# Minibinder mutations against a ketosteroid isomerase-like protein

The target was a ketosteroid isomerase-like protein from Pseudonocardiaceae.

Target sequence: MTTTDTTPAARIIAALDALDVDRELIADGATAWHNFDDLDMALVDTFESVRTIRTKVPDFRFTDVRTTAPGDDGISVARYTFRGTLPDGGEVAAHACLVVHSDGGKVTRIEEYLDTAQLAPILALLA

Starting binder sequence: MTKRERVKQLESIVAAAKFKLVPLNMKAEREGGPGAEPTRDLIRKVQEQVARYIAEIAKLKRELGL

Modelled complex:
Amino acid sequence: MTTTDTTPAARIIAALDALDVDRELIADGATAWHNFDDLDMALVDTFESVRTIRTKVPDFRFTDVRTTAPGDDGISVARYTFRGTLPDGGEVAAHACLVVHSDGGKVTRIEEYLDTAQLAPILALLA
Amino acid sequence: MTKRERVKQLESIVAAAKFKLVPLNMKAEREGGPGAEPTRDLIRKVQEQVARYIAEIAKLKRELGL
Repeated sequence: MTTTDTTPAARIIAALDALDVDRELIADGATAWHNFDDLDMALVDTFESVRTIRTKVPDFRFTDVRTTAPGDDGISVARYTFRGTLPDGGEVAAHACLVVHSDGGKVTRIEEYLDTAQLAPILALLA
Repeated sequence: MTKRERVKQLESIVAAAKFKLVPLNMKAEREGGPGAEPTRDLIRKVQEQVARYIAEIAKLKRELGL
């Protein structure tokens, strides 16, 4: 789908879901931040987070993705639900929101707000 | 928020922070040597946050008689 595929928020979610580190989309030095620890890390390292989860939850994925186009300030939003099936057959759904900063068609920063309680059953597998 | 609810909240945050250490530790191992110092610094910051939350959990549990 070409129209939703052109927005920075839609493209970064699709890249994460595909484990495709898209250097045309991601600015050098781009950062990621999470609400639960208030710390910056390299954006590209978040791809490893998705890969790591999938070693235990192979169907882990981004669903119900809805995005906005960037405003004049380069800020856009993605809303989505993480989903996956635990080894015991239990289903997890964790709601999240991503604030995406872009400049010149490249993503420079993502700020992810997620519900750690909803995601905790998946996270417990990786301890 | 009750103390019991706060404990559960903190436990889920600790789980999320510990999860973040998995890919960071892998990255530091791949980088190796002095080139991994920025990654090791981030790991240390995450570990310090986890330790603070674990201490708060322990305090709340003592107050609850757990």

All structures and binding outcomes here were predicted by computation, and none was measured.

1. The first candidate carried p.Ala16Leu in the binder's first helix, where alanine rested against target Phe36 and Thr116. The modelled interaction got weaker than in the starting design. Leucine kept both contacts and also reached target Leu123, but the larger side chain probably crowded a space suited to a methyl group. Alanine stayed.

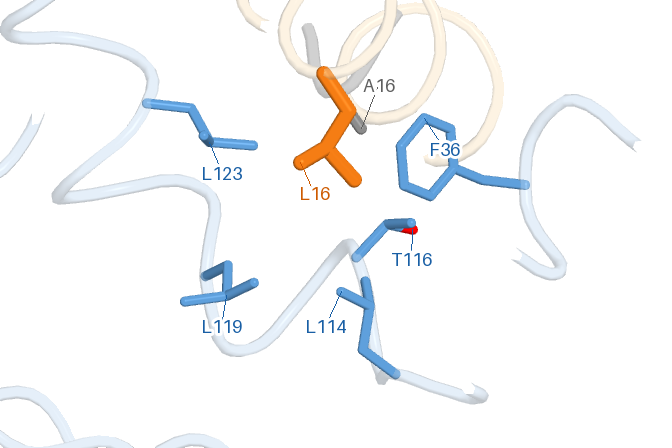
Binder p.Ala16Leu, with the old side chain in gray, the new one in orange, and target residues including Phe36, Thr116 and Leu123 in blue. Only one of the repeated predictions is pictured each time, with dashes for its possible hydrogen bonds; the discussion ignores those that don't recur across predictions.

2. In the second helix, p.Leu42Asn replaced a leucine that lay against target Leu39 and Met41. Predicted binding was about the same, and the mutation was not kept. The binder shifted, and asparagine hydrogen-bonded to target Asp45, while binder Ser12 and Ala16 lost target Thr116. New contacts, including binder Lys20 against target Leu39, may have offset the lost packing.

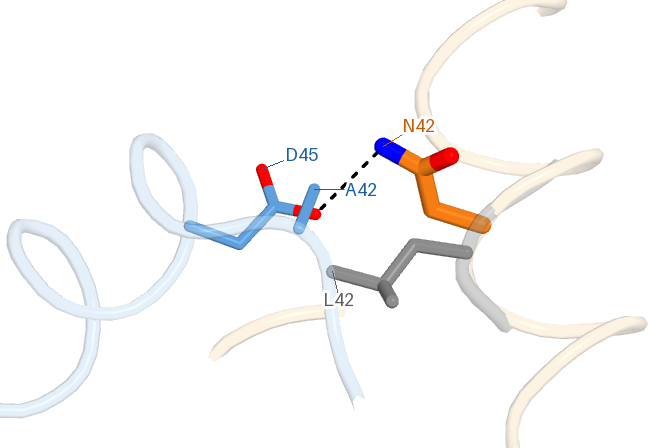
Binder p.Leu42Asn near target Ala42 and Asp45, with the old binder superimposed on the new pose.

3. The mutation p.Glu37Pro changed a glutamate near the start of the second helix that had no stable contact with the target. It was expected to help, and this candidate became the best design so far. Proline made no stable contact either, so the interface did not explain the gain. Its ring restricts the backbone and often suits a helix's first turn, which may have steadied the binder's fold.

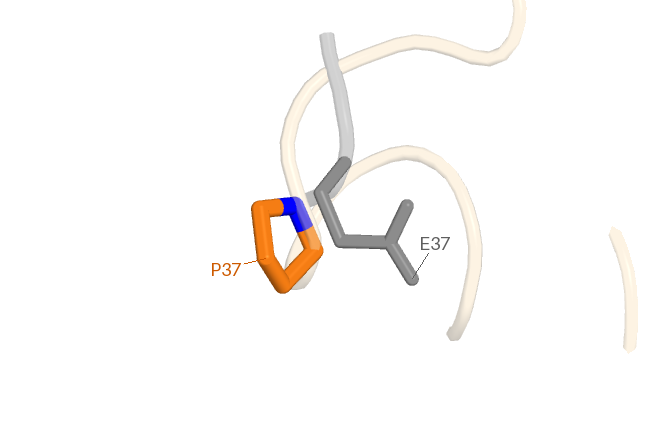
Binder p.Glu37Pro, with no target residue close enough to draw.

4. Farther along the second helix, p.Ile54Glu put a negative charge in place of an isoleucine that did not consistently touch the target. The modelled interaction was essentially unchanged from the best design so far, which kept isoleucine. Glutamate also stayed out of the interface, which probably explained why such a change in chemistry mattered so little.

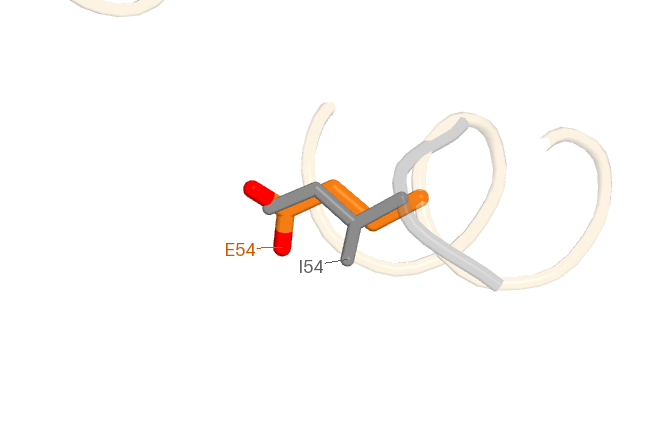
Binder p.Ile54Glu, with no target residue within drawing range.

5. This candidate placed p.Ala16Leu in the binder carrying Pro37, where alanine still touched target Phe36 and Thr116. It was expected to be a weaker binder and was set aside. Leucine again added target Leu123, but binder Ser12 lost its hydrogen bond to target Thr116 and its contact with Ala117. Binder Lys20 also lost a hydrogen bond to the backbone of target Leu39, suggesting that the extra bulk disturbed neighboring contacts.

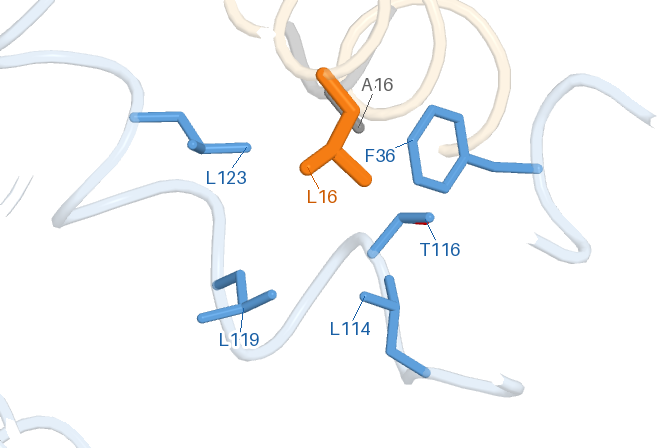
Binder p.Ala16Leu among target Phe36, Leu114, Thr116, Leu119 and Leu123.

6. In the first helix, p.Ala15Ile enlarged an alanine that only grazed target Leu123. The modelled interaction got much stronger, and the mutation was carried forward with Pro37. Isoleucine settled against Ala120, Leu123 and Ala124, a nonpolar patch on a target helix. Covering that patch with a branched hydrophobic side chain apparently outweighed the loss of hydrogen bonds from binder Lys20 to target His34 and the Leu39 backbone.

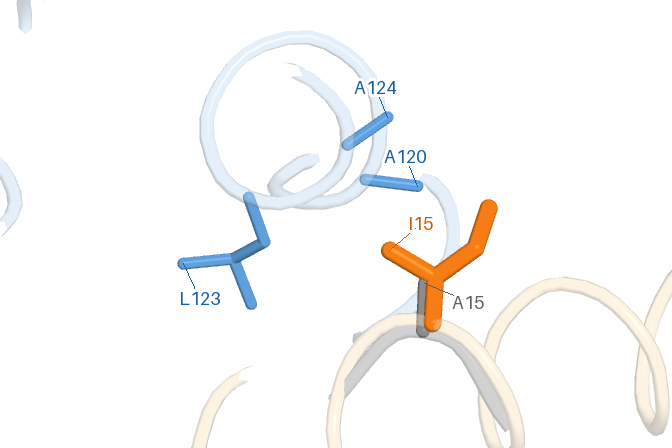
Binder p.Ala15Ile beside target Ala120, Leu123 and Ala124.

7. With p.Leu42Tyr, an aromatic ring replaced the leucine touching target Leu39 and Met41. This was expected to hurt considerably, so leucine stayed. Tyrosine retained those partners, touched target Asp40 and hydrogen-bonded to target Asp37. However, binder Met26 and Lys27 lost their packing against target Glu48 and Asp45, respectively. Accommodating the ring may have compromised the fit of the first helix.

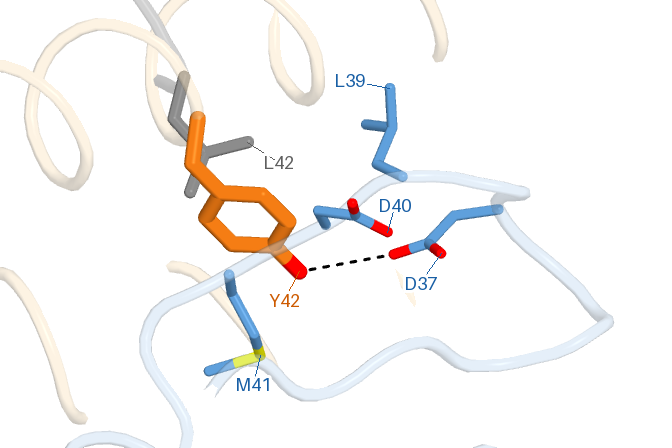
Binder p.Leu42Tyr with target Asp37, Leu39, Asp40 and Met41.

8. The mutation p.Ala16Glu introduced a carboxylate where alanine sat against target Phe36. The candidate was expected to be a far weaker binder and was dropped. It could not be placed reliably on the target, so no new contacts could be assigned. As with leucine, size was a likely problem, probably compounded by the cost of burying a charge beside a nonpolar ring.

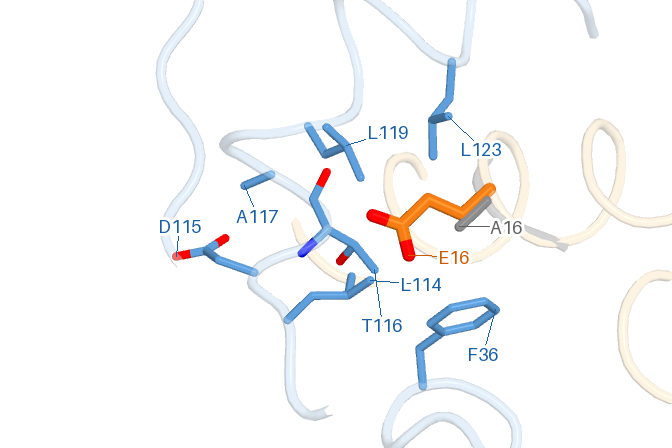
Binder p.Ala16Glu superimposed on the earlier design's pose, near target Phe36, Thr116 and Leu123.

9. In p.Pro23Lys, a long, positively charged side chain replaced the first-helix proline that leaned on target Glu48. The modelled interaction became much weaker, and proline was retained. In a shifted pose, lysine formed a salt bridge with target Asp37, hydrogen-bonded to His34 and touched Leu39 and Met41. Binder Ser12 lost its packing against target Thr116 and Ala117, and binder Phe19 lost target Ser49. The new polar contacts seemed a poor trade for the original seating.

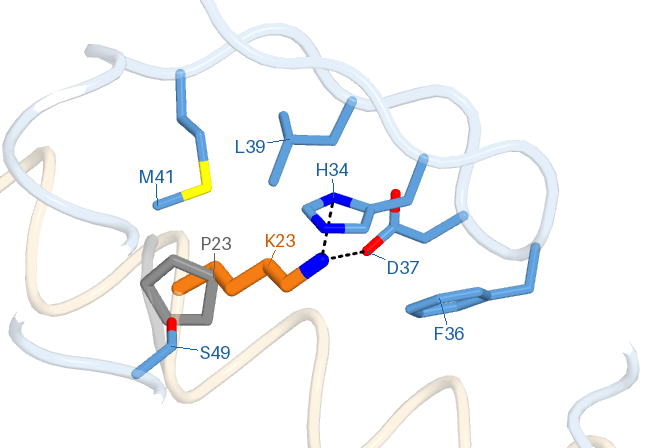
Binder p.Pro23Lys near target His34, Asp37, Leu39 and Met41, with the old binder overlaid on the new pose.

10. The mutation p.Pro23Arg exchanged the same proline, next to target Glu48, for arginine. A much weaker binder was expected, and the best design so far was unchanged. Arginine paired with target Asp37, hydrogen-bonded to His34 and Ser49, and lay against His34, Phe36 and Met41. The pose moved again, separating binder Ser12 from target Thr116 and Ala117. Reaching toward the target's Asp37 loop probably drew the helix out of position.

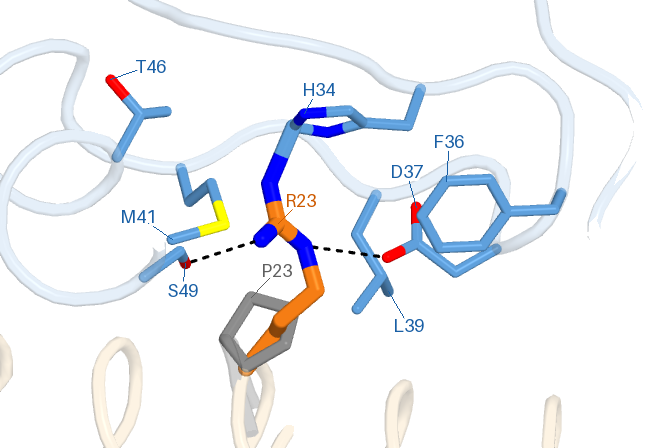
Binder p.Pro23Arg near target His34, Phe36, Asp37 and Ser49, with the old binder overlaid on the new pose.

11. The mutation p.Phe19Tyr added a hydroxyl to a ring nestled among target Ser49, Thr52, Ile53, Leu123 and Leu126. It was expected to hurt greatly and was not adopted. Tyrosine hydrogen-bonded to the backbone of target Ser49 and kept the other partners except Thr52. In this largely nonpolar pocket, the new bond may not have repaid the cost of fitting the hydroxyl and stripping away its water.

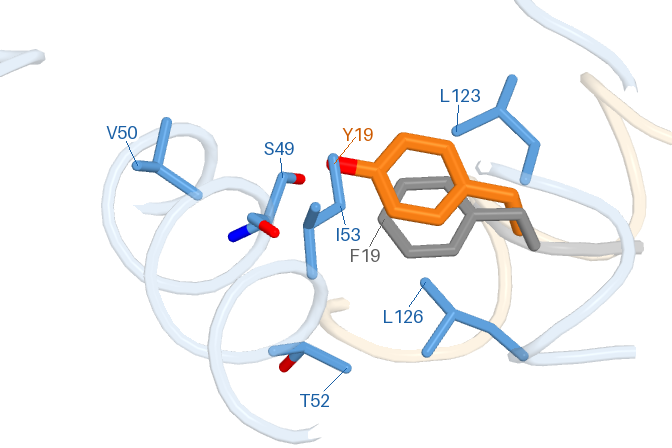
Binder p.Phe19Tyr among target Ser49, Thr52, Ile53, Leu123 and Leu126.

12. On the second helix, p.Gln49His replaced a glutamine that hydrogen-bonded to the backbone of target Asp37 and touched both Asp37 and Leu39. The modelled interaction held about level, and glutamine remained. Histidine reproduced the hydrogen bond and the packing, suggesting that either polar side chain could serve this target loop.

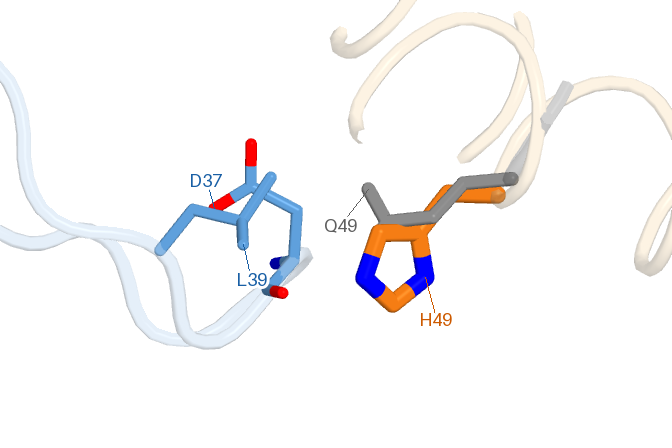
Binder p.Gln49His beside target Asp37 and Leu39.

13. With p.Phe19Leu, a smaller aliphatic side chain replaced the ring contacting target Ser49, Thr52, Ile53, Leu123 and Leu126. The modelled interaction weakened sharply, so phenylalanine stayed. Leucine no longer reached target Leu123, and binder Ile15 lost target Ala120, although some contacts formed elsewhere. Together with the tyrosine result, this suggested a pocket that favored both the reach of a ring and a nonpolar tip.

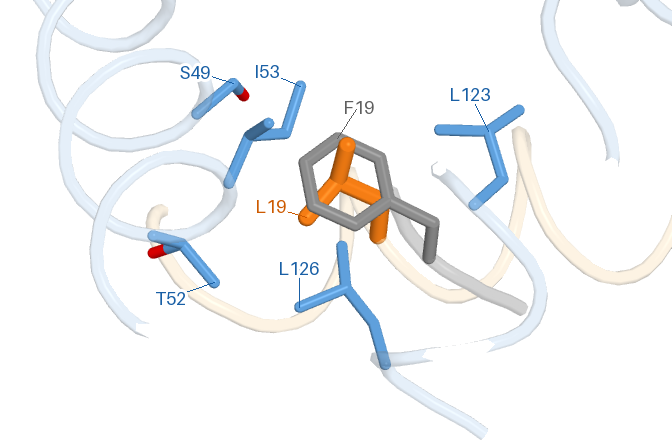
Binder p.Phe19Leu with target Ser49, Thr52, Ile53, Leu123 and Leu126.

14. The mutation p.Lys20Gln removed the charge from a lysine that formed a salt bridge with target Asp37. It was expected to make little difference and was not carried forward. Glutamine hydrogen-bonded to target His34 and Asp37 and touched Phe36, while binder Arg30 gained a salt bridge with target Asp45. These contacts plausibly compensated for the lost charge pair.

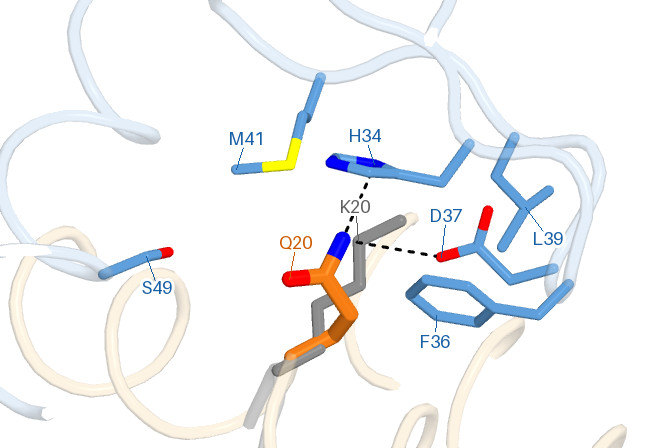
Binder p.Lys20Gln near target His34, Phe36 and Asp37.

15. In p.Ala17Leu, leucine replaced a first-helix alanine that only brushed target Phe36. The candidate was expected to be a stronger binder and became the best design so far, retaining Ile15 and Pro37. Leucine lay against target Phe36, and binder Ile13 gained target Thr116, though binder Gln49 lost target Leu39. Unlike position 16, this site apparently had room for a larger hydrophobic group to cover the aromatic ring.

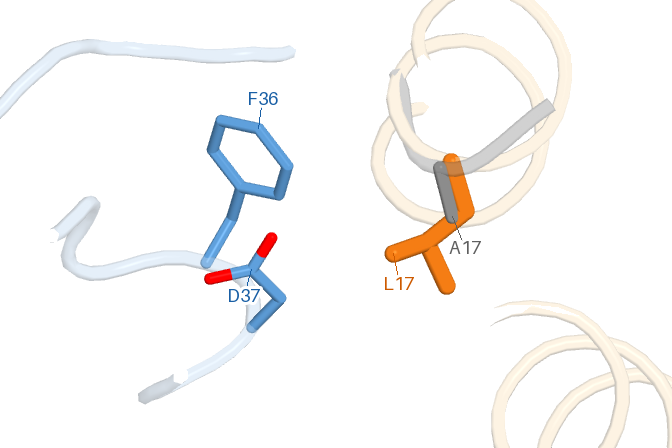
Binder p.Ala17Leu beside target Phe36 and Asp37.

16. The mutation p.Lys18Arg swapped one positive side chain for another where lysine touched target Ala127. Predicted binding stayed much the same, and lysine was kept. Arginine made the same contact, and neither residue formed a salt bridge with the target, so the form of the charged group probably mattered little.

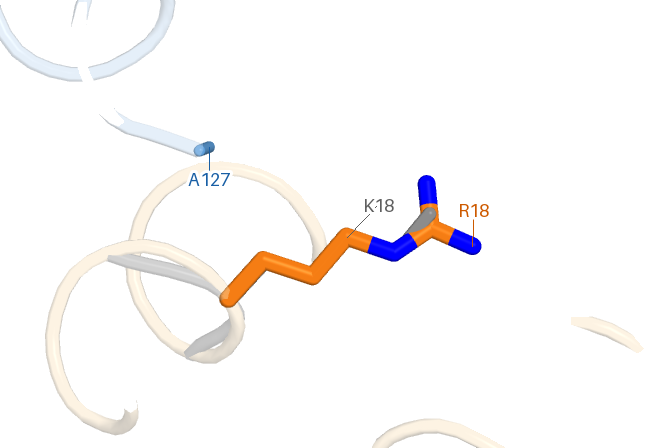
Binder p.Lys18Arg beside target Ala127.

17. With p.Pro23Asn, a short, neutral amide replaced the proline resting on target Glu48. This was expected to hurt substantially, and proline stayed. Asparagine hydrogen-bonded to target Asp37 and touched Met41 in a shifted pose, while binder Ser12 lost its hydrogen bonds to target Thr116 and the Ala117 backbone. Length and charge alone therefore could not explain the results at position 23. Losing proline's backbone shape, or offering target Asp37 a polar partner, may have moved all three variants.

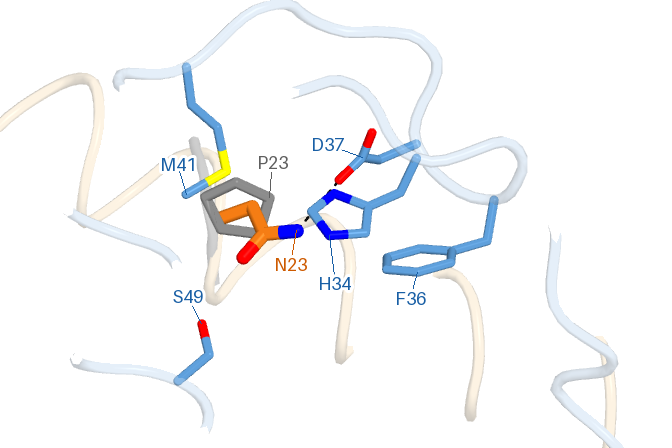
Binder p.Pro23Asn near target Asp37 and Met41, with the old binder superimposed on the new pose.

The best design overall was candidate 15, which combined p.Ala15Ile, p.Ala17Leu and p.Glu37Pro. It was expected to be a much stronger binder than the starting design, and its interface was predicted with confidence.

Final binder sequence: MTKRERVKQLESIVIALKFKLVPLNMKAEREGGPGAPPTRDLIRKVQEQVARYIAEIAKLKRELGL

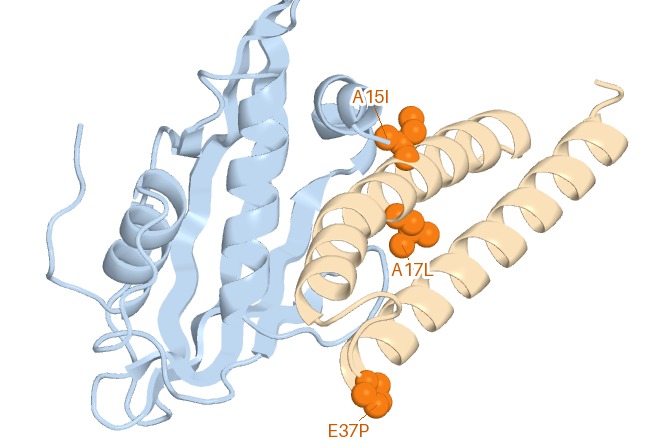
The whole final complex, with the target in pale blue, the binder in pale orange and side chains that differ from the start as orange spheres.

For this target, the predictions favored a closely fitted hydrophobic face on the binder's first helix. Binder Phe19 spanned the target helices bearing Ile53 and Leu123, binder Ile15 covered the target's Ala120, Leu123 and Ala124 patch, and binder Leu17 and the small Ala16 met target Phe36. Proline was favored at binder position 23, beside target Glu48, and at position 37, outside the interface.

Polar binder residues bordered this face: Ser12 hydrogen-bonded to target Thr116 and Ala117, while Lys20 and Lys27 paired with target Asp37 and Asp45. From the second helix, binder Leu42 covered target Leu39 and Met41, and binder Gln49 hydrogen-bonded to the target's Asp37 backbone. Gln20, Asn42 and His49 were each tolerated in the binder.

The predictions disfavored bulk or negative charge at binder position 16, a smaller or hydroxyl-bearing side chain at 19, polar replacements for proline at 23, and tyrosine at 42. Added contacts were favored where they covered available nonpolar surface without displacing the binder.